A surface that mixes charged and nonpolar groups poses an awkward problem: a binder must cover the greasy side chains without stripping water from polar groups for which it offers no partner. The site considered here, on an anti-sigma factor antagonist from Mycobacteriaceae, is of this kind. Its loops place aspartates beside methionine, leucine and phenylalanine, while a helix sets an arginine beside proline and isoleucine.

The target sequence is: MDGQLCTENWVGRVAVVAASGDLDMLTAPQLRDAVQAALAKDPTGLIVDLTSVEFLGSAGMQVLMETHNQTDGAQTRFAVVADGPATSRPLKITGIADLIDLFSSLDDALGNLTA

The starting design, a helical minibinder of 77 residues, is: SSILELILIIINALFAYAKEKGNPELIKKIKDFYSEILDKAEKGKDEEELFEDLKKFMKEQGIDDEDELLKFFYRFN

All structures and outcomes are computed rather than measured, each effect coming from a comparison of predicted interfaces. Every mutant is built on and compared with the running best, which is initially the starting design.

## Positions 34 and 77

The first mutant changes binder tyrosine 34 to glutamate and asparagine 77 to leucine, and it underperforms in silico. Tyr34, in the binder's second helix, lies against target Phe55 and Pro90 and hydrogen-bonds to the backbone of target Leu56. Glutamate keeps only the Phe55 contact, while Leu77 gives up a marginal contact with target Met25. Position 34 is the likelier cause, although the substitutions are not separated.

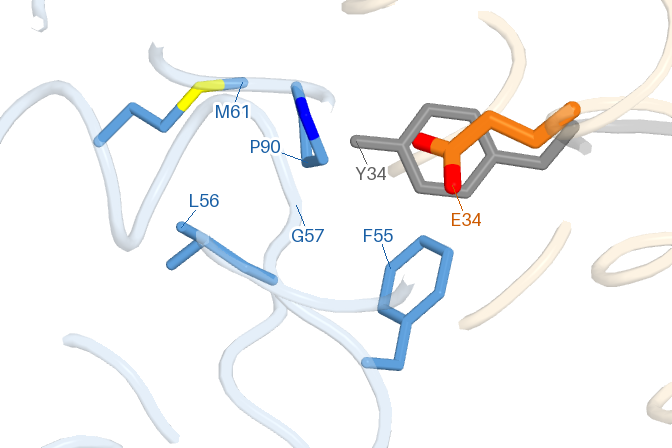
Tyrosine 34 to glutamate, with the old side chain in gray, the new one in orange, and target residues including Phe55, Leu56 and Pro90 in blue. In every panel, a dashed line is a polar contact in that particular model; the text goes by what most predictions agree on, which may be fewer bonds.

## Positions 12 and 15

Changing asparagine 12 to histidine and phenylalanine 15 to methionine gives a mutant that ranks far worse. In the binder's first helix, Asn12 rests on target Gly57, and Phe15 covers target Asp22, Asp24 and Phe55. The mutant cannot be placed reliably, so there are no new contacts to explain the result.

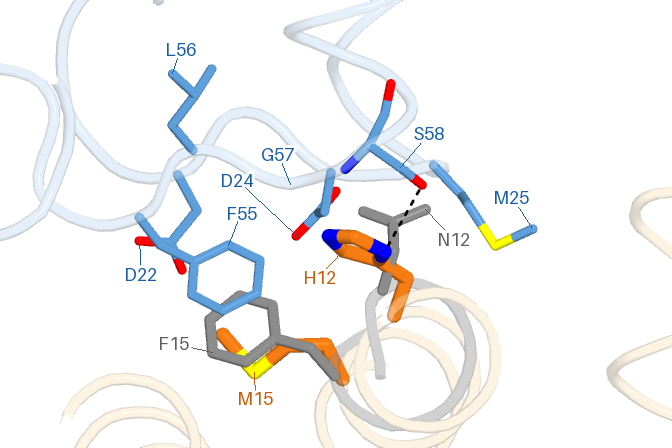
Asparagine 12 to histidine and phenylalanine 15 to methionine, with target Asp22, Asp24, Phe55 and Gly57.

## Position 15

Substituting phenylalanine 15 to leucine improves the modelled interface, and this mutant becomes the running best. Leucine keeps target Asp24 and Phe55 but no longer reaches Asp22. Binder Ala16 and Lys19 gain contacts with target Met25 and Leu26, respectively, while binder Asn12 leaves Gly57 and Tyr34 leaves Pro90. The smaller side chain may let the helix settle differently against the acidic loop.

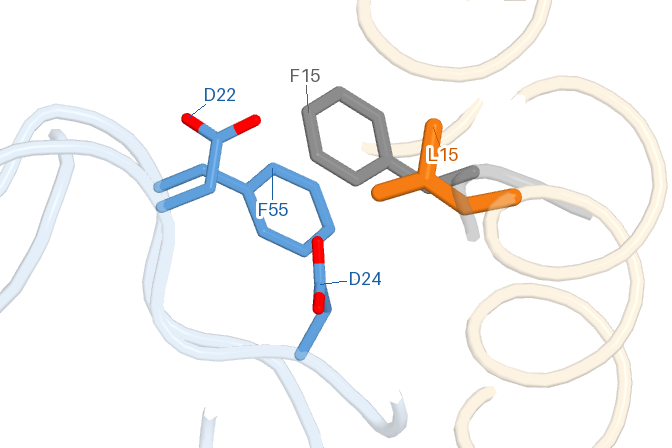
Phenylalanine 15 to leucine, with target Asp22, Asp24 and Phe55.

## Positions 8 and 76

With leucine 8 changed to asparagine and phenylalanine 76 to tyrosine, the mutant comes out far behind in the prediction. Tyr76, in the binder's fourth helix, meets target Met25 and Leu26 as phenylalanine does. Binder residue 8 grazes target Ser58 and Thr94 before and after, adding Met61 as asparagine. These modest shifts do not explain so large a loss.

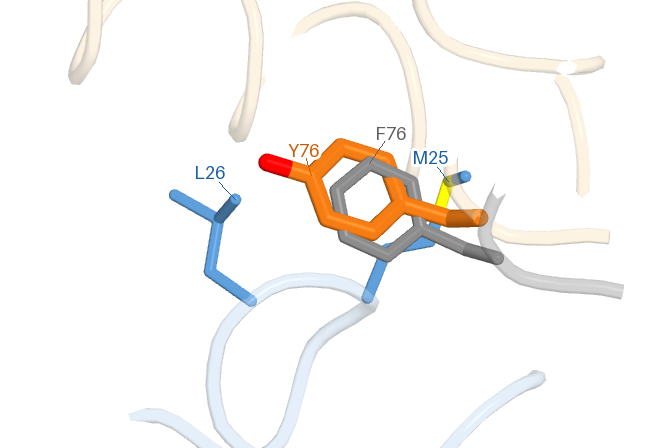
Phenylalanine 76 to tyrosine, with target Met25 and Leu26.

## Position 76

On its own, phenylalanine 76 to tyrosine ranks about level with the running best and is not kept. Either ring lies against target Met25 and Leu26. This points to Asn8 as the liability in the preceding mutant, perhaps because a polar residue with low helix propensity disturbs the binder's first helix.

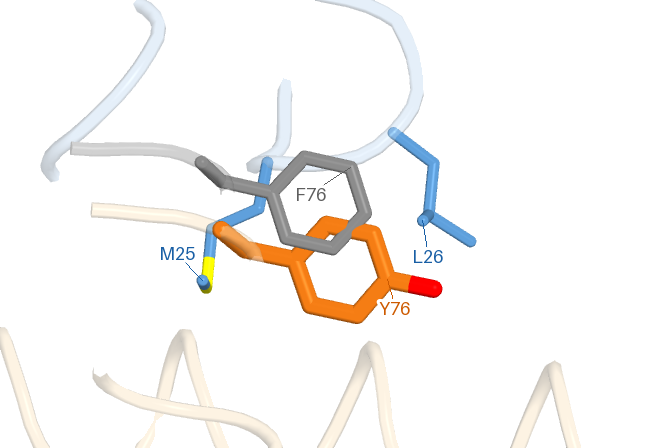
Phenylalanine 76 to tyrosine, beside target Met25 and Leu26.

## Positions 12 and 73

A mutant combining asparagine 12 to glutamate with phenylalanine 73 to histidine outperforms the running best in silico, and both substitutions are carried forward. Where Asn12 touches only target Met25, Glu12 lies against target Asp24, Gly57, Ser58 and Ala59. It hydrogen-bonds to the backbone of Met25, Ser58 and Ala59 and to the Ser58 side chain.

Ser58 and Ala59 begin a target helix, where free backbone amides typically welcome a carboxylate. Since binder His73 merely loses a faint Met25 contact, Glu12 is the more plausible source of the gain, though it is not tested alone.

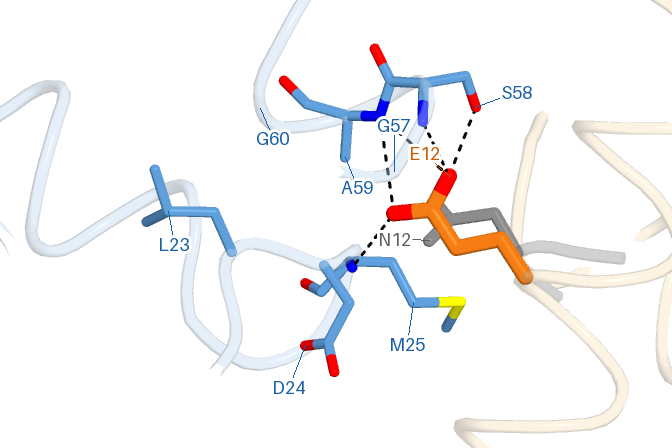
Asparagine 12 to glutamate, with target Asp24, Met25, Gly57, Ser58 and Ala59.

## Position 9

Shortening isoleucine 9 to valine leaves the modelled interface essentially unchanged, and isoleucine stays. Both side chains only brush target Ser58, so the missing carbon probably contributes little.

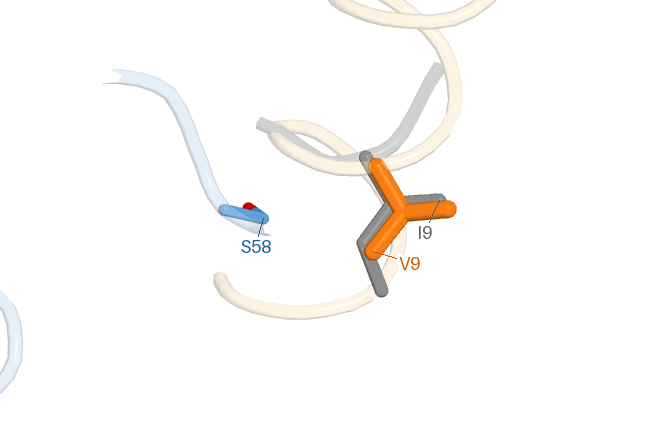
Isoleucine 9 to valine, beside target Ser58.

## Positions 34 and 38

Truncating tyrosine 34 to alanine and leucine 38 to alanine yields what is expected to be a weaker binder. Ala34 loses the hydrogen bond to target Leu56 and scarcely reaches Phe55. Ala38 touches target Arg89 in place of Pro90 and Ile93. Binder Leu4 and Ala41 pick up Ile93, but apparently do not make up for the surface removed from the second helix.

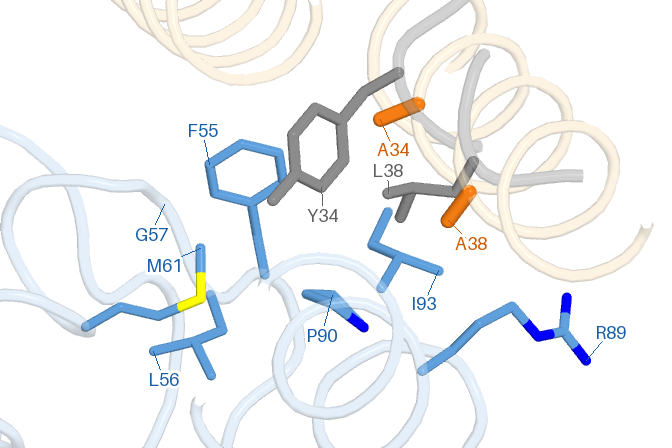
Tyrosine 34 to alanine and leucine 38 to alanine, with target Phe55, Leu56, Arg89, Pro90 and Ile93.

## Position 38

The substitution of leucine 38 to isoleucine makes no appreciable difference in the prediction and is not adopted. Isoleucine retains target Ile93 and exchanges Pro90 for Arg89, suggesting that this patch accepts more than one aliphatic shape.

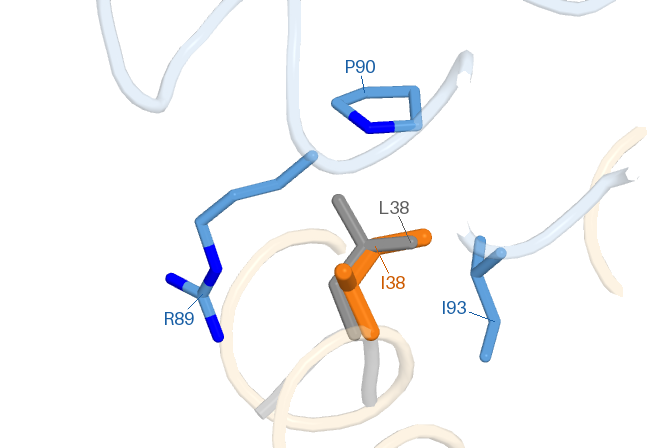
Leucine 38 to isoleucine, with target Arg89, Pro90 and Ile93.

## Positions 12 and 38

When glutamate 12 is changed to tryptophan and leucine 38 to phenylalanine, the modelled interface deteriorates sharply. No dependable arrangement of the complex emerges. An indole cannot accept the hydrogen bonds that glutamate takes from the target backbone, and either new ring may be too bulky, but their effects cannot be told apart.

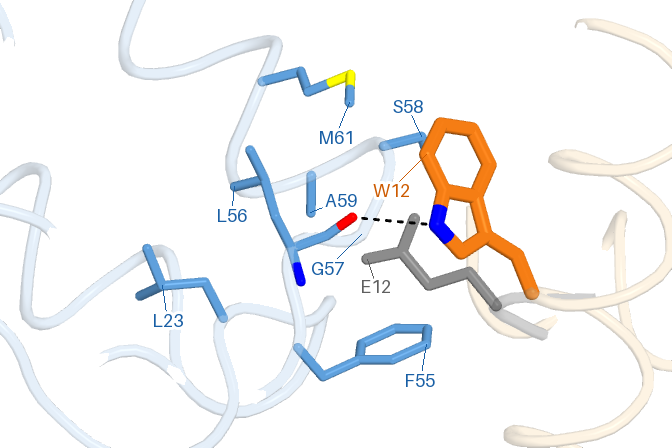
Glutamate 12 to tryptophan, with target Phe55, Gly57, Ser58 and Ala59.

## Positions 9 and 38

Isoleucine 9 to methionine, together with leucine 38 to valine, ranks about the same, leaving the running best in place. Met9 remains at the fringe of target Ser58, and Val38 reaches target Arg89, Pro90 and Ile93. A smaller branched side chain thus seems sufficient, possibly helped by binder Leu4 and Ala41, which also come into contact with Ile93.

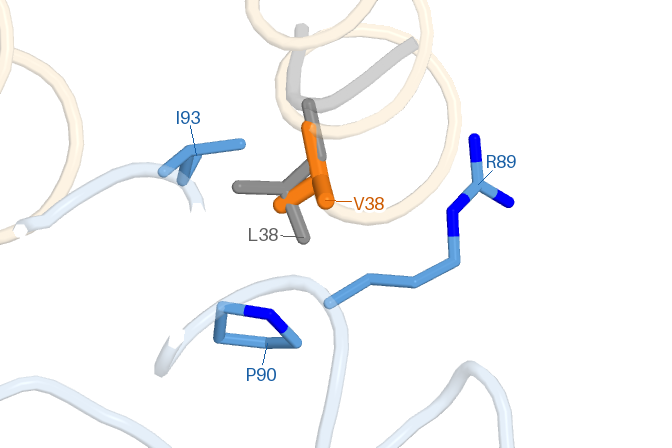
Leucine 38 to valine, with target Arg89, Pro90 and Ile93.

## Positions 38 and 39

The mutant carrying leucine 38 to histidine and aspartate 39 to glutamate underperforms by a wide margin in silico. His38 contacts target Arg89 and Pro90 but not Ile93, and the salt bridge from binder Asp39 to Arg89 dwindles to a glancing contact. Binder Glu12 also loses its packing against target Ala59. The polar ring, the missing ion pair or both could be responsible.

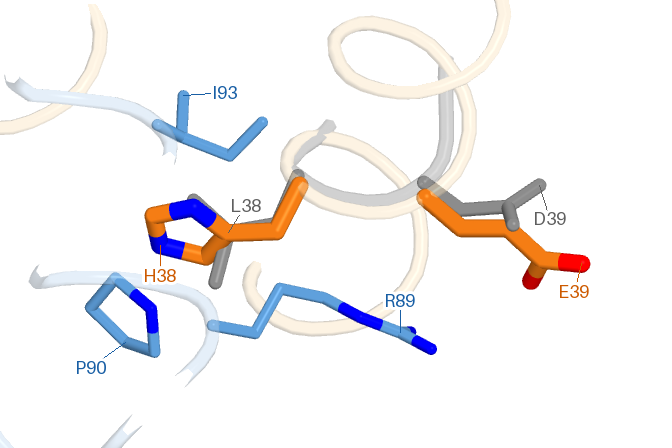
Leucine 38 to histidine and aspartate 39 to glutamate, with target Arg89, Pro90 and Ile93.

## Positions 8, 12, 31 and 39

This mutant changes leucine 8 to tyrosine, glutamate 12 to threonine, lysine 31 to asparagine and aspartate 39 to glutamate, and it ranks far worse. Its placement on the target is too uncertain to interpret. The substitutions put at risk the Glu12 hydrogen bonds and the salt bridges from binder Lys31 and Asp39 to target Asp22 and Arg89, respectively, so no single cause can be assigned.

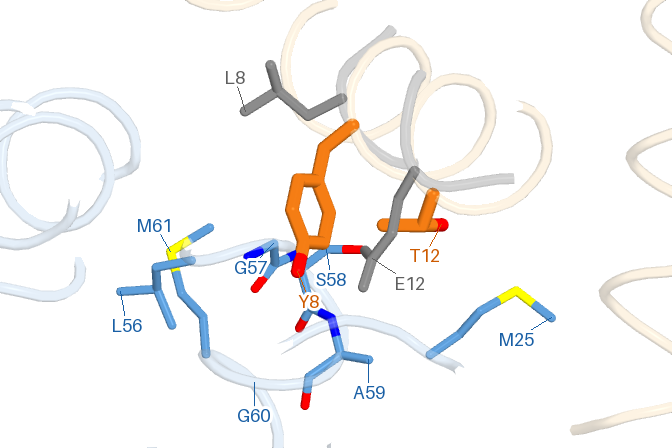
Glutamate 12 to threonine and leucine 8 to tyrosine, laid onto the earlier design's pose, with target Met25, Ser58, Ala59 and Met61.

## Positions 16 and 39

Pairing alanine 16 to valine with aspartate 39 to glutamate comes out ahead in the prediction, and both enter the running best. Val16 keeps target Met25 and Leu26 and adds Asp24, plausibly filling space against that loop. Glu39 again gives up the salt bridge to target Arg89, while binder Glu42 gains packing against the arginine. Since that loss is affordable here, His38 becomes the stronger suspect in the earlier pairing with Glu39.

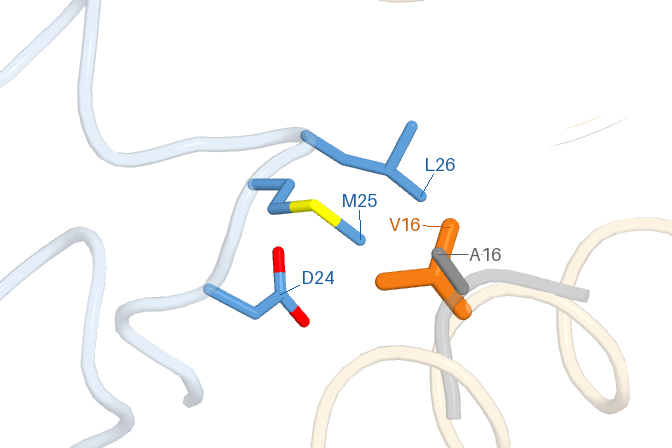
Alanine 16 to valine, with target Asp24, Met25 and Leu26.

## Positions 4, 13, 34 and 72

A mutant with leucine 4 to methionine, alanine 13 to isoleucine, tyrosine 34 to asparagine and phenylalanine 72 to isoleucine is expected to be a stronger binder, and it becomes the running best. Ile13 sits against target Met25, which alanine hardly reaches. Met4 preserves a contact with target Ile93, and binder residue 72 has no persistent target contact in either form.

Asn34 stays on target Phe55 but lacks the hydrogen bond to Leu56, so that bond is dispensable in this setting. Better coverage of Met25 is a reasonable explanation for the gain, but no substitution is isolated.

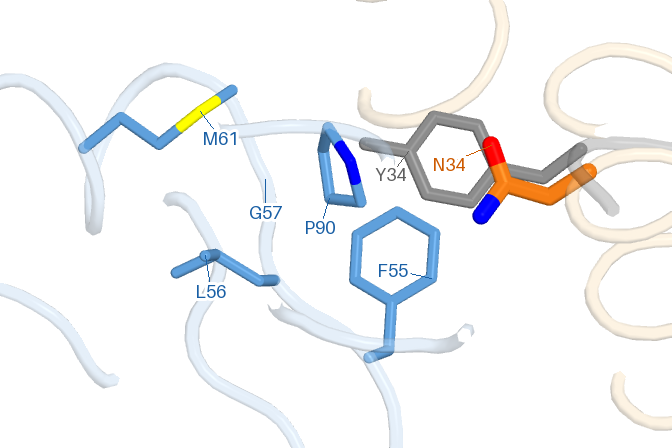
Tyrosine 34 to asparagine, with target Phe55, Leu56 and Pro90.

## Glutamine at position 12

Converting glutamate 12 to glutamine is roughly neutral in silico, and glutamate is retained. Glutamine preserves the hydrogen bonds to the backbone of target Ser58 and Ala59, loses that to Met25, and bonds to the Ser58 side chain. Reach and the ability to accept hydrogen bonds therefore appear to matter more than negative charge.

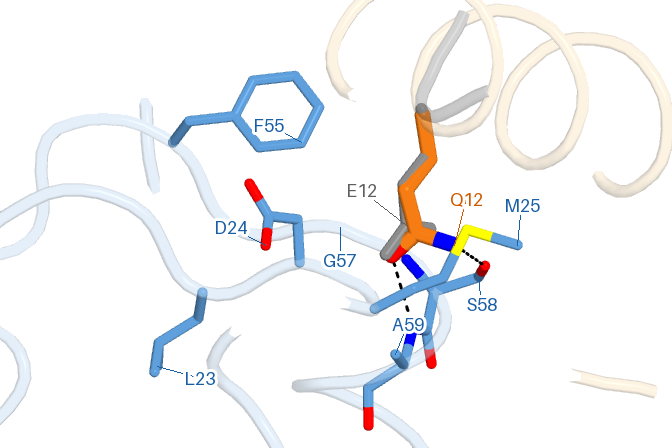
Glutamate 12 to glutamine, with target Asp24, Met25, Ser58 and Ala59.

## Lysine at position 12

Changing glutamate 12 to lysine puts the mutant far behind in the prediction. Whereas glutamate is bonded to the target backbone, the lysine mutant finds no reliable position. An ammonium group cannot accept hydrogen bonds and is poorly suited to the start of a helix, which probably explains why this substitution alone is so costly.

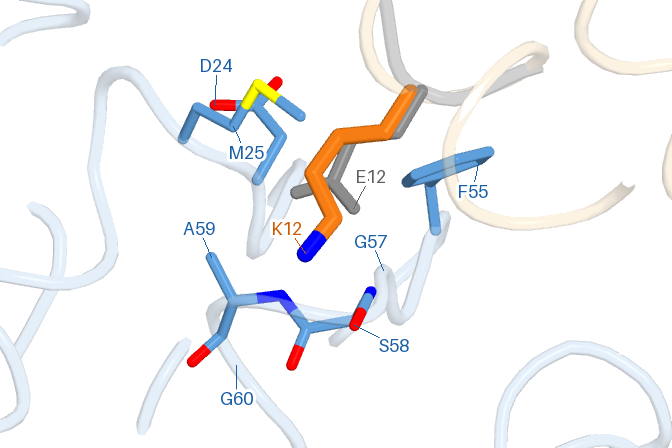
Glutamate 12 to lysine, laid onto the earlier design's pose, with target Asp24, Met25, Ser58 and Ala59.

## Position 8

Leucine 8 to isoleucine ranks on a par with the running best and is not kept. Leucine skims target Thr94, and isoleucine also approaches Ser58, Met61 and Ile93 without firm contact. Set beside the asparagine result, this suggests that nonpolar character matters more here than exact shape.

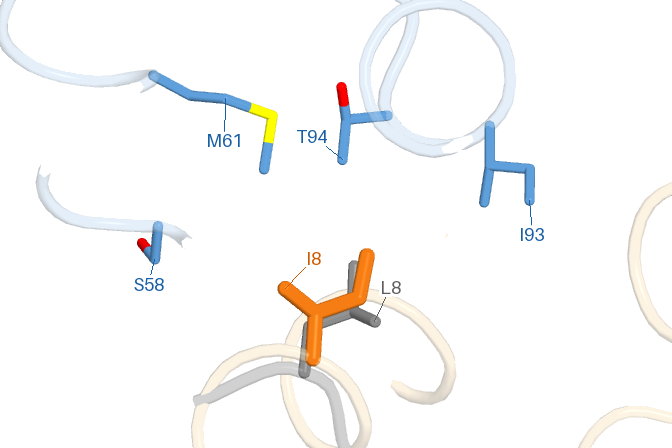
Leucine 8 to isoleucine, with target Ser58, Met61, Ile93 and Thr94.

## Position 76 revisited

In the present background, phenylalanine 76 to tyrosine again has little effect on the ranking, and phenylalanine stays. The contacts with target Met25 and Leu26 persist, so the hydroxyl seems neither to help nor to hinder.

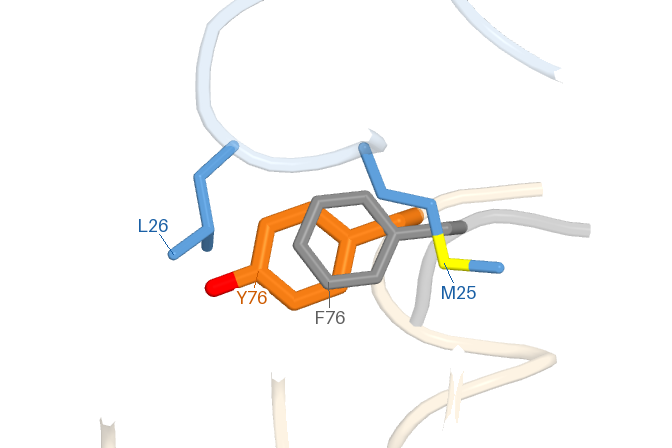
Phenylalanine 76 to tyrosine, next to target Met25 and Leu26.

## The resulting design

The overall best is the mutant made at positions 4, 13, 34 and 72, with the sequence: SSIMELILIIIEILLVYAKEKGNPELIKKIKDFNSEILEKAEKGKDEEELFEDLKKFMKEQGIDDEDELLKIHYRFN

It differs from the starting design in having Met4, Glu12, Ile13, Leu15, Val16, Asn34, Glu39, Ile72 and His73. It ranks far better than the start, and its interface is predicted with confidence.

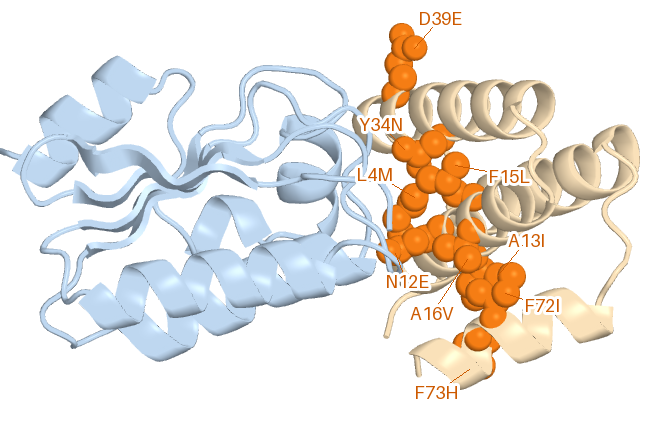
The whole final complex, with the target in pale blue, the binder in pale orange, and side chains that differ from the start as orange spheres.

The predictions favor a long hydrogen-bond acceptor, glutamate or glutamine, at binder position 12, where it meets the backbone of target Ser58 and Ala59. Around it they favor moderately sized nonpolar side chains: leucine over phenylalanine at 15, against target Phe55, and, on the evidence of combined substitutions, isoleucine at 13 and valine at 16 over the target's Met25 and Leu26 patch. Phenylalanine or tyrosine at binder position 76 completes that cover.

At the target's Pro90 and Ile93 patch, leucine, isoleucine and valine serve about equally at binder position 38, with binder Met4 and Ala41 also covering Ile93. Complementary charges border these patches in the final model: binder Lys19 pairs with target Asp2, Asp22 and Asp24, binder Lys31 with Asp22, and binder Glu42 with target Arg89, although none of these pairs is tested alone.

The clearest thing to avoid is lysine at position 12. Histidine, tryptophan or threonine there, asparagine at 8, glutamate or alanine at 34, and alanine, histidine or phenylalanine at 38 also occur only in mutants that rank worse, but always alongside other substitutions, so the predictions disfavor them less certainly.